# Fitting a nanobody to the helices and loops of a UPF0297 protein

A patch of protein surface built from helices and short loops poses a mixed chemical problem. Its exposed backbone and polar side chains give up water when a binder arrives, and need new hydrogen-bond partners. Its aromatic rings offer nonpolar surface, but only to a side chain of suitable shape. The target here, UPF0297 protein KGMB03357_05730, presented such a patch to a nanobody.

All the structures and binding outcomes below were predicted by a model, and none was measured at the bench.

The target sequence, which may be one domain of the protein: MANLHETQYFGRLEKEPENEAKRILMAVSNALREKGYNPVNQIVGYILSGDPTYITSYQNARVLIRKLERDELLEELVKDYLDRNE

The starting nanobody: QVQLQESGGGLVQPGGSLRLSCAASGFTISDYNMGWFRQAPGKEREFVAASISGYGTTNYADSVKGRFTISTDNAKNTVYLQMNSLNSGDTAVYYCAAVSIQGTIDEADDSIAYWGQGTQVTVSS

Predicted starting complex, target first:
Amino acid sequence: MANLHETQYFGRLEKEPENEAKRILMAVSNALREKGYNPVNQIVGYILSGDPTYITSYQNARVLIRKLERDELLEELVKDYLDRNE
Amino acid sequence: QVQLQESGGGLVQPGGSLRLSCAASGFTISDYNMGWFRQAPGKEREFVAASISGYGTTNYADSVKGRFTISTDNAKNTVYLQMNSLNSGDTAVYYCAAVSIQGTIDEADDSIAYWGQGTQVTVSS
């Protein structure tokens, strides 16, 4: 077992990067919806503008979404869409 | 110049009702998400209600659901808060607030674009 590859694979195999983006997006979406906002409109607005006020502070959603770089967030959304429509 | 002017506060007995008004000038309320916050002595300013103009929805703090109703009159550029079944826990200064229509209004922080001066509501036996 290669030390570097094993460590990288185990860390990535715990699916923290991929599962973290999905977990954060679902948590943010639920918080927005509960407060009466359209999650798609607000998350897209955030991605395009970088303005965190698009995201509610309820349930720490604003803090959570900032854990992801906006390009990483967009990449996960595009990847998920493409994977689902193969 | 932007101004939010609250009115309608006062002294009321437990179980009573009040209607607060917030007249806006310098902007059109339908271009903003409007809300009410309150601050009791010794406490942080807390969310009460929001009219989310962009979606046509409303949202309320759990402590006021079913008792308070936010509404708007676009012709008068005025936001209202109808307060029913008042209790001592509702005693506070009530503030009208606005954020841009694309923003969220659910916490008293620096994302609030405009604040009113506040109107006192006192519920006493």

Numbering runs sequentially along each chain, without an antibody numbering scheme. The nanobody met the target with its CDR2 and CDR3 loops. A script chose the substitutions, and each design was made from and compared with the template, meaning the best design up to that point.

## Position 55, position 111 and their surroundings

The first design changed tyrosine 55 to arginine and threonine 57 to glutamine, both in CDR2. Tyr55 had rested against the target's Tyr37 and Asn38 and hydrogen-bonded to its Gln42, while Thr57 had bonded to the backbone of target Gly36. Per the model, the pair probably impaired recognition. Both new side chains lay against Gly36, and the glutamine reached the backbone of target Glu34. The tyrosine's contacts were gone, and binder Ile52 had left Gly36, which suggests a poorer seat for the loop.

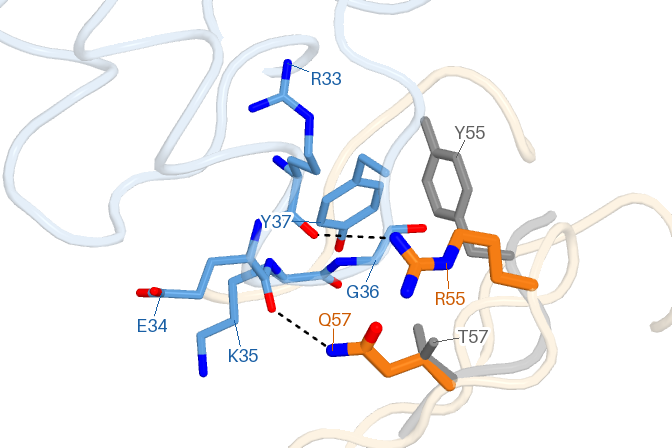
Tyrosine 55 to arginine and threonine 57 to glutamine near target Arg33 to Tyr37, with the old binder laid onto the new pose; old side chains are gray, new ones orange and target residues blue. The close-ups each come from a single predicted structure, whose polar contacts are dashed; the discussion ignores those that don't recur across predictions.

Next, tyrosine 55 to phenylalanine was paired with serine 111 to proline in CDR3, where the serine had touched target Thr53. This variant was predicted to bind far worse, and the model could not place it reliably. Phenylalanine lacks the tyrosine's hydroxyl and proline restricts the backbone, so either could have been responsible.

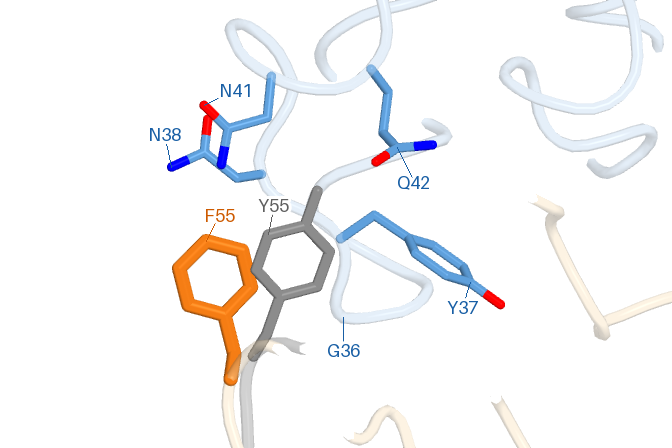
Tyrosine 55 to phenylalanine, laid onto the template's pose, near target Tyr37, Asn38 and Gln42.

The same positions, facing target Tyr37 and Thr53 respectively, then went from tyrosine 55 to tryptophan and serine 111 to glutamine. The computed effect was a large reduction in binding, again with no dependable structure. The bigger ring may have been hard to accommodate, but its effect could not be separated from the glutamine's.

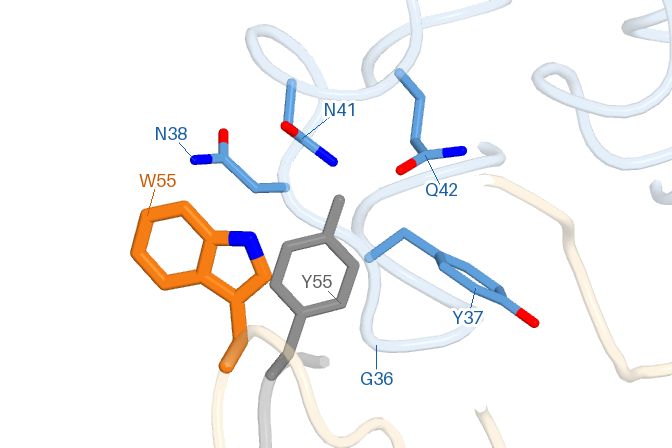
Tyrosine 55 to tryptophan near target Tyr37, Asn38 and Gln42.

Serine 111 to tyrosine, on its own, put a ring where the small serine had met target Thr53. With it, predicted binding appeared unaffected, and the template stayed. The tyrosine covered the target's Pro52, Thr53 and Arg62 and hydrogen-bonded to its Arg66, while binder Thr57 settled against target Gly36. There was evidently room here, though the extra contact brought no clear gain.

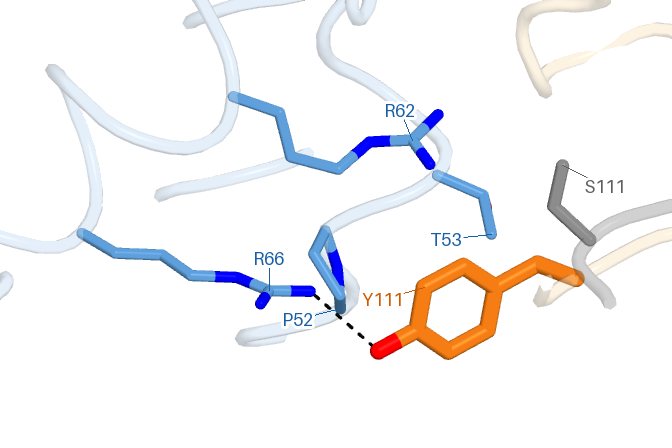
Serine 111 to tyrosine with target Pro52, Thr53, Arg62 and Arg66.

Tyrosine 55 to arginine was then tried alone, replacing the ring beside target Tyr37, Asn38 and Gln42. The model suggested that this weakened recognition. Arginine still lay along Tyr37 and Asn38, but bonded to the target's Gly36 backbone instead of Gln42. Binder Ile52 lost Gly36, and binder Thr104 lost its bond to the backbone of target Ile55, so the long, charged side chain may have unsettled both loops.

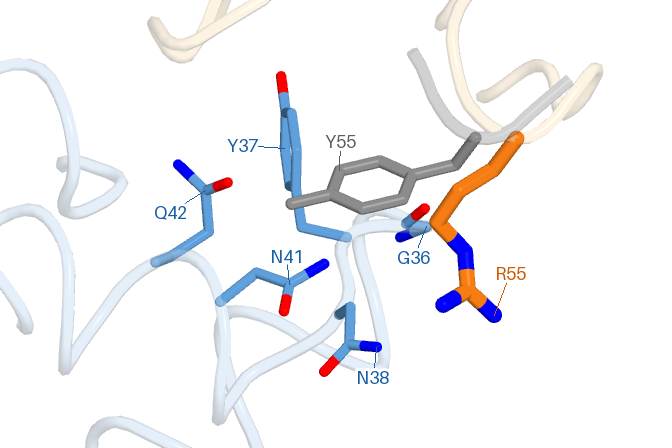
Tyrosine 55 to arginine near target Gly36, Tyr37, Asn38 and Gln42.

Tyrosine 55 to methionine replaced that same ring with a flexible, nonpolar chain. The variant was expected to bind about as well as the template, and was not kept. Methionine held on to target Tyr37 and Asn38 without bonding to Gln42. Elsewhere, binder Thr57 gained contact with target Gly36, and binder Asp106 formed a salt bridge to target Arg62. The Gln42 bond thus seemed dispensable when the packing survived.

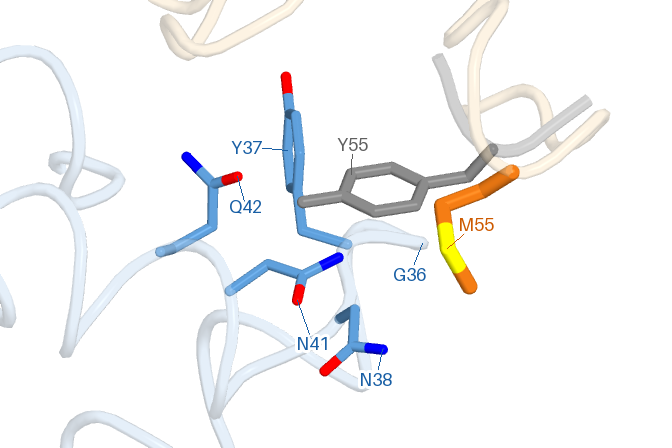
Tyrosine 55 to methionine near target Tyr37, Asn38 and Gln42.

## Along the target's Lys35, Gly36 and Tyr37

Threonine 57 to tyrosine enlarged the residue that had bonded to the backbone of target Gly36. Judged against the template, the predicted effect was a reduction in binding. The ring lay on Gly36 without that bond, and binder Ile52 lost its own contact there. Glycine leaves its backbone exposed, which probably suits a short polar partner.

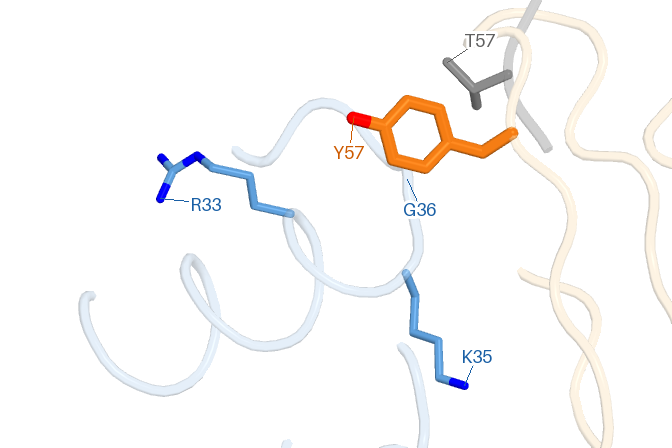
Threonine 57 to tyrosine near target Arg33, Lys35 and Gly36.

Asparagine 59 to leucine altered a CDR2 residue that had only grazed target Lys35. In the leucine's presence, modelled binding appeared greatly diminished, and no trustworthy pose emerged. So light a contact does not explain so large a loss, although leucine cannot make an amide's hydrogen bonds.

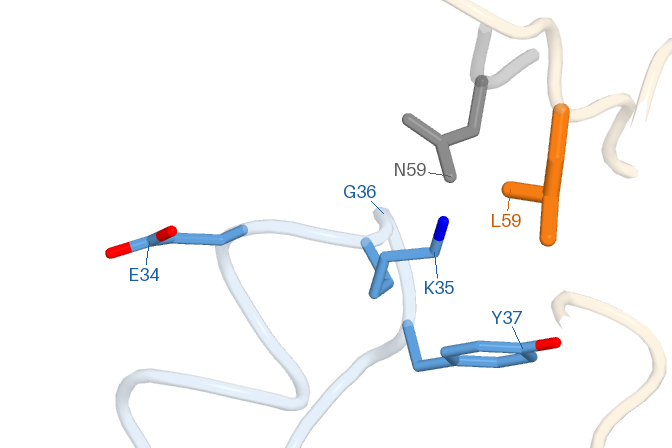
Asparagine 59 to leucine beside target Glu34 to Tyr37.

Isoleucine 105 to tryptophan changed a CDR3 residue whose backbone had hydrogen-bonded to target Tyr37. According to the model, it probably impaired recognition severely, and the binder's position became uncertain. Tryptophan has the same backbone, so its bulk may have kept the loop from approaching closely.

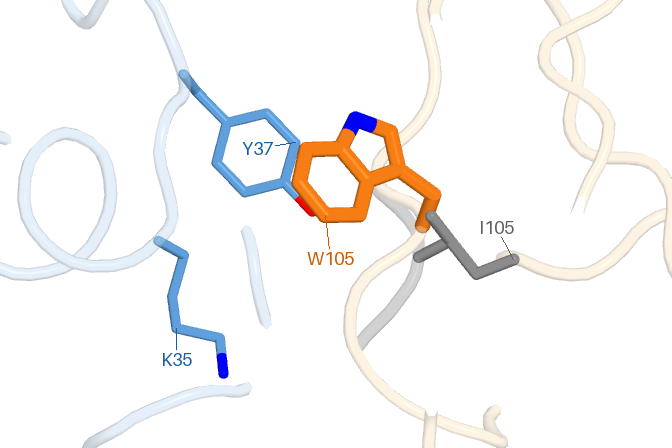
Isoleucine 105 to tryptophan near target Lys35 and Tyr37.

## CDR3 beside the target's Thr53 and Ser57

Serine 111 to asparagine returned to the position that leaned on target Thr53. This variant was predicted to bind better, and it became the template. Asparagine touched the same threonine, and binder Thr57 gained contact with target Gly36. That gain had also appeared in the neutral designs, so the contacts leave the improvement unexplained.

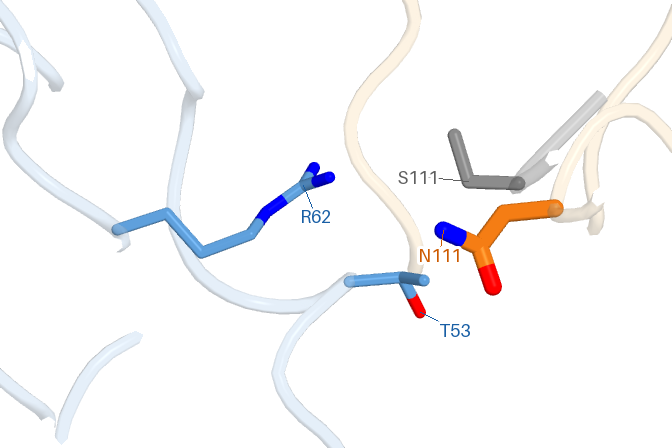
Serine 111 to asparagine with target Thr53 and Arg62.

Glutamate 107 to aspartate shortened an acidic side chain lying against target Ser57. Relative to the new template, the computed effect was weaker binding. Aspartate kept the contact and hydrogen-bonded to Ser57, and binder Asn59 gained a bond to target Lys35. Nothing in those contacts accounts for the decline, a reminder that added hydrogen bonds need not help.

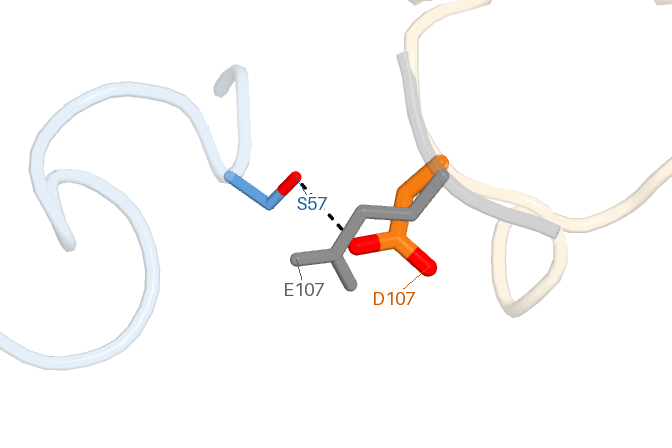
Glutamate 107 to aspartate beside target Ser57.

## Across both loops

One design combined isoleucine 52 to threonine, tyrosine 55 to isoleucine and aspartate 106 to glycine. Ile52 had covered target Gly36 and Tyr37, Tyr55 had held its usual partners, and Asp106 had bonded to target Thr56 and Ser57. With all three present, predicted binding fell steeply, leaving no credible pose. Nonpolar surface and polar anchoring were removed together, so the cause could not be assigned.

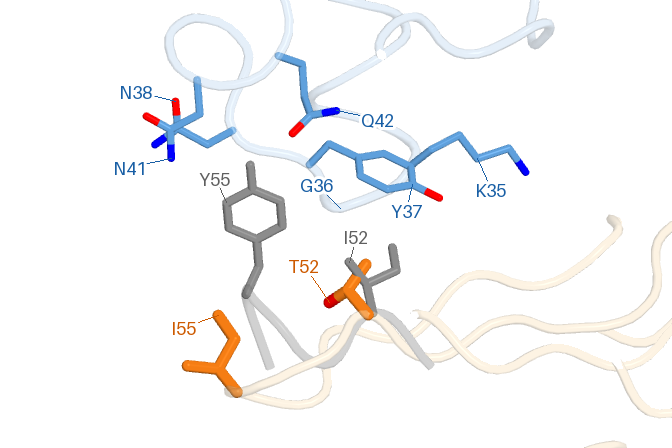
Tyrosine 55 to isoleucine and isoleucine 52 to threonine, laid onto the template's pose, near target Lys35 to Asn38 and Gln42.

Another joined tyrosine 55 to histidine, asparagine 59 to leucine and asparagine 111 to leucine. Tyr55 had lain on target Tyr37 and Asn38, Asn59 by now bonded to the backbone of target Lys35, and Asn111 touched target Thr53. Per the model, recognition probably suffered badly, and the complex could not be placed with confidence. Leucine 59 had done as much alone on the earlier template, so little can be inferred about the other two.

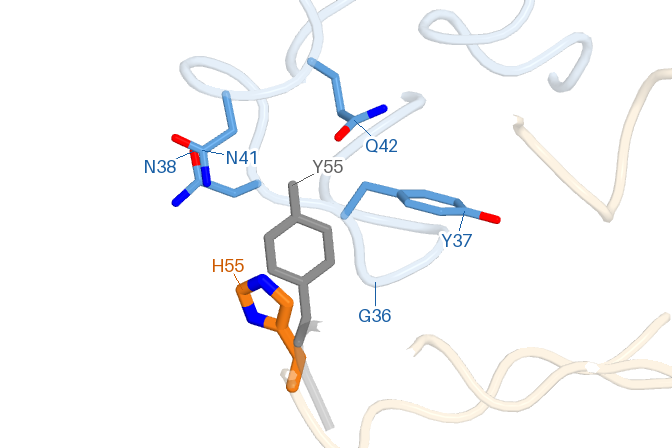
Tyrosine 55 to histidine, laid onto the template's pose, near target Tyr37, Asn38 and Gln42.

Isoleucine 52 to valine and tyrosine 55 to leucine, both facing target Tyr37, came with glutamine 102 to tyrosine. Gln102 had rested on target Tyr54 and bonded through its backbone to target Gln42. The variant was expected to bind far worse. Valine no longer reached target Gly36, and leucine kept Tyr37 and Asn38 but not the Gln42 bond. The new tyrosine spread over the target's Asn41, Val44, Gly45 and Tyr54. Neighboring CDR3 residues gained contacts with Gln42, while binder Thr104 lost backbone bonds with target Thr53 and Ile55. The loop may have been pulled out of register.

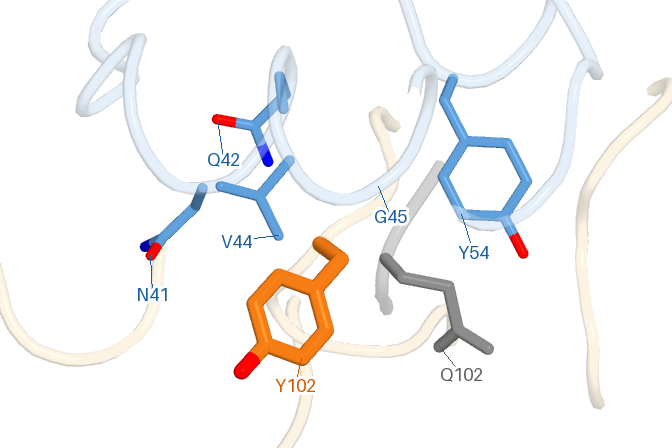
Glutamine 102 to tyrosine with target Asn41, Gln42, Val44, Gly45 and Tyr54.

## The middle of CDR3 and its flanks

Threonine 104 to isoleucine was combined with isoleucine 105 to tyrosine. Thr104 had nestled among the target's Tyr37, Ile55 and Thr56, bonding to its Arg62 and to the backbone of Thr53 and Ile55. Ile105 had made the backbone bond to Tyr37. The predicted effect was a large reduction, with no reliable arrangement of the pair. Losing the threonine's hydroxyl and adding a ring next door are both plausible causes.

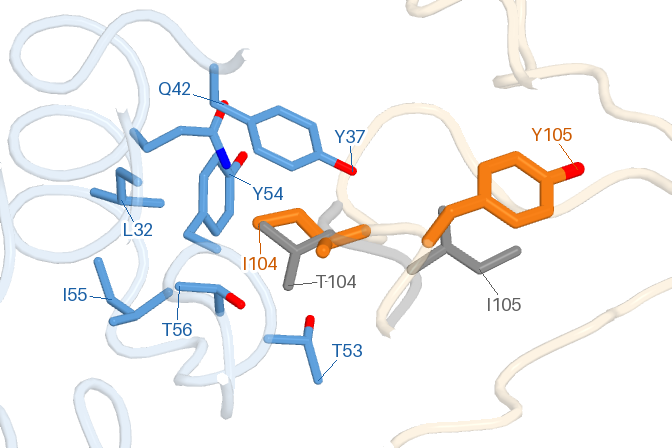
Threonine 104 to isoleucine and isoleucine 105 to tyrosine near target Leu32, Tyr37 and Thr53 to Thr56.

Glycine 103 to leucine, glutamate 107 to aspartate and aspartate 110 to tryptophan came as a set. Gly103 had brushed target Tyr37 and Thr53, Glu107 had lain on target Ser57, and Asp110 had no consistent partner. In their presence, modelled binding appeared enhanced, and all three entered the template. Leucine covered target Thr53 and Tyr54, and tryptophan covered target Pro52 and Thr53. Asp107 hardly met Ser57, and binder Asp106 stopped packing against target Thr56. Since aspartate 107 alone had lowered the prediction, the new nonpolar contacts are the likelier explanation, though neither was tested separately.

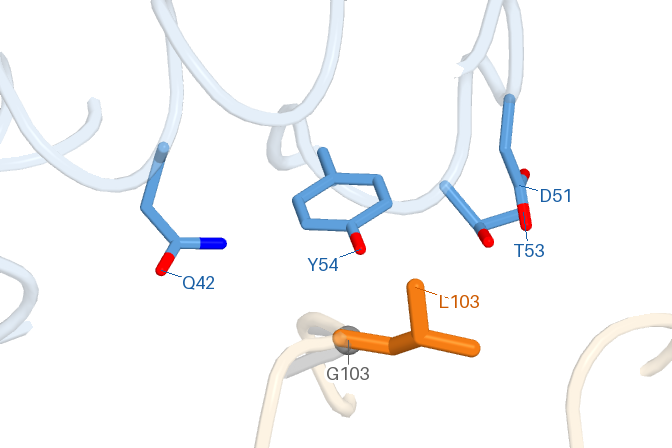
Glycine 103 to leucine with target Gln42, Asp51, Thr53 and Tyr54.

Threonine 57 to tyrosine, isoleucine 105 to tyrosine and aspartate 106 to tryptophan followed. Thr57 had bonded to target Gly36 and Ile105 to target Tyr37, while Asp106 had engaged the target's Thr56, Ser57 and Arg62. The model indicated sharply impaired recognition and gave no convincing pose. Tyrosine 57 had already been unfavorable alone, and tryptophan could not have replaced the aspartate's salt bridge.

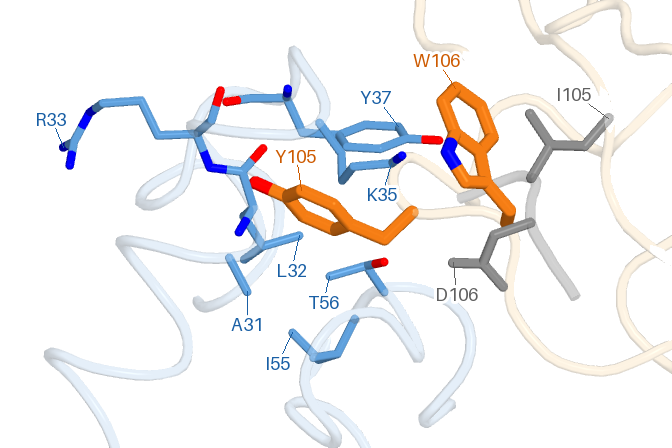
Aspartate 106 to tryptophan and isoleucine 105 to tyrosine, laid onto the template's pose, near target Lys35, Tyr37, Ile55 and Thr56.

## Position 52 and the margins of the site

Isoleucine 52 to threonine, by itself, made the residue covering target Gly36 and Tyr37 smaller and more polar. This variant was predicted to bind much worse. Threonine touched only Tyr37. In CDR3, Thr104 lost its bond to target Ile55 and Asp106 lost its bonds to target Ser57, suggesting that the isoleucine helped seat both loops.

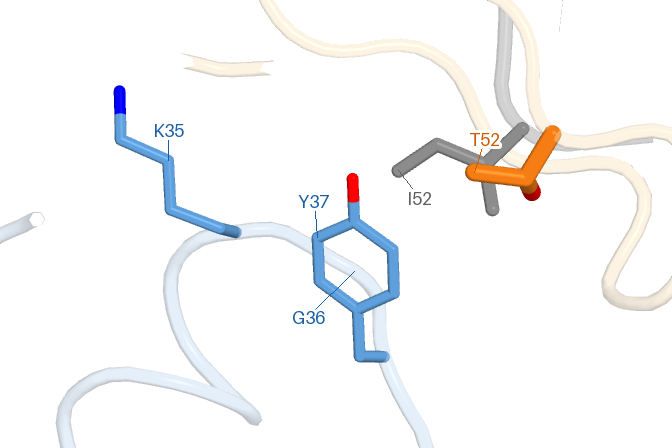
Isoleucine 52 to threonine near target Lys35, Gly36 and Tyr37.

Glycine 54 to alanine and aspartate 109 to glutamine changed two binder residues without lasting target contacts, Asp109 no longer holding its original salt bridge to target Arg62. The computed effect was an improvement, and both were kept. Neither new residue engaged the target steadily, while binder Leu103 lost target Thr53 and binder Thr104 lost its bond to target Ile55. The contacts offer no explanation, though a stiffer CDR2 or reduced negative charge might have helped.

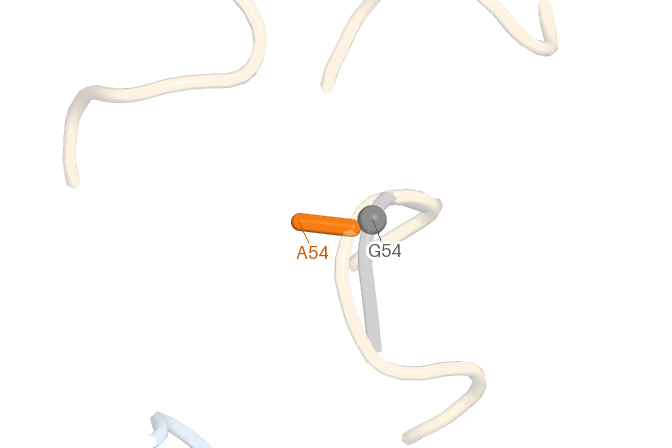
Glycine 54 to alanine, with no target residue close enough to be drawn.

## What this target asks of a binder

That design was the best overall, with a confidently modelled interface and far better predicted binding than the starting nanobody. It carried Ala54, Leu103, Asp107, Gln109, Trp110 and Asn111.

Its sequence: QVQLQESGGGLVQPGGSLRLSCAASGFTISDYNMGWFRQAPGKEREFVAASISAYGTTNYADSVKGRFTISTDNAKNTVYLQMNSLNSGDTAVYYCAAVSIQLTIDDAQWNIAYWGQGTQVTVSS

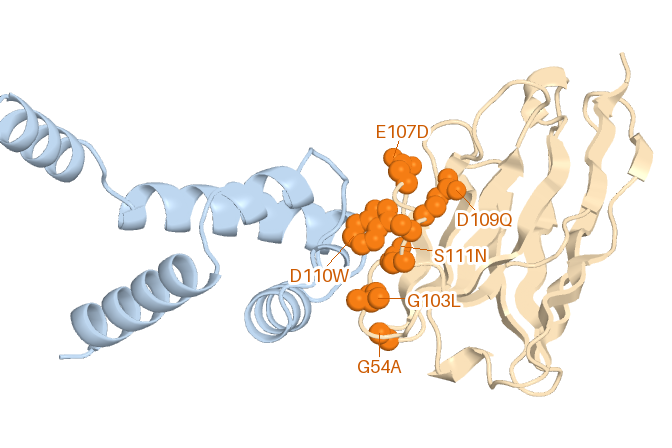
The final complex, with the target pale blue, the binder pale orange and side chains that differ from the start as orange spheres.

In CDR2, the predictions favor isoleucine at 52 against target Tyr37, and an uncharged side chain at 55 that covers target Tyr37 and Asn38. Tyrosine did this while bonding to target Asn41 and Gln42 in the final complex, and methionine was tolerated earlier. Short polar residues, Thr57 and Asn59, suited the target's backbone at Gly36 and Lys35.

In CDR3, they favor keeping Gln102, Thr104, Ile105 and Asp106, which together bonded to the target's Tyr37, Gln42, Thr53, Thr56, Ser57 and Arg62, although only position 105 was changed alone. Beside that core, nonpolar Leu103 and Trp110 were favored as part of a set, covering target Tyr54, Pro52 and Thr53, and asparagine was preferred at 111.

The predictions argue against threonine at binder position 52, arginine at 55, tyrosine at 57, leucine at 59 and large rings at 105. They favor adding bulk at the flanks of CDR3 while leaving its hydrogen-bonded center intact.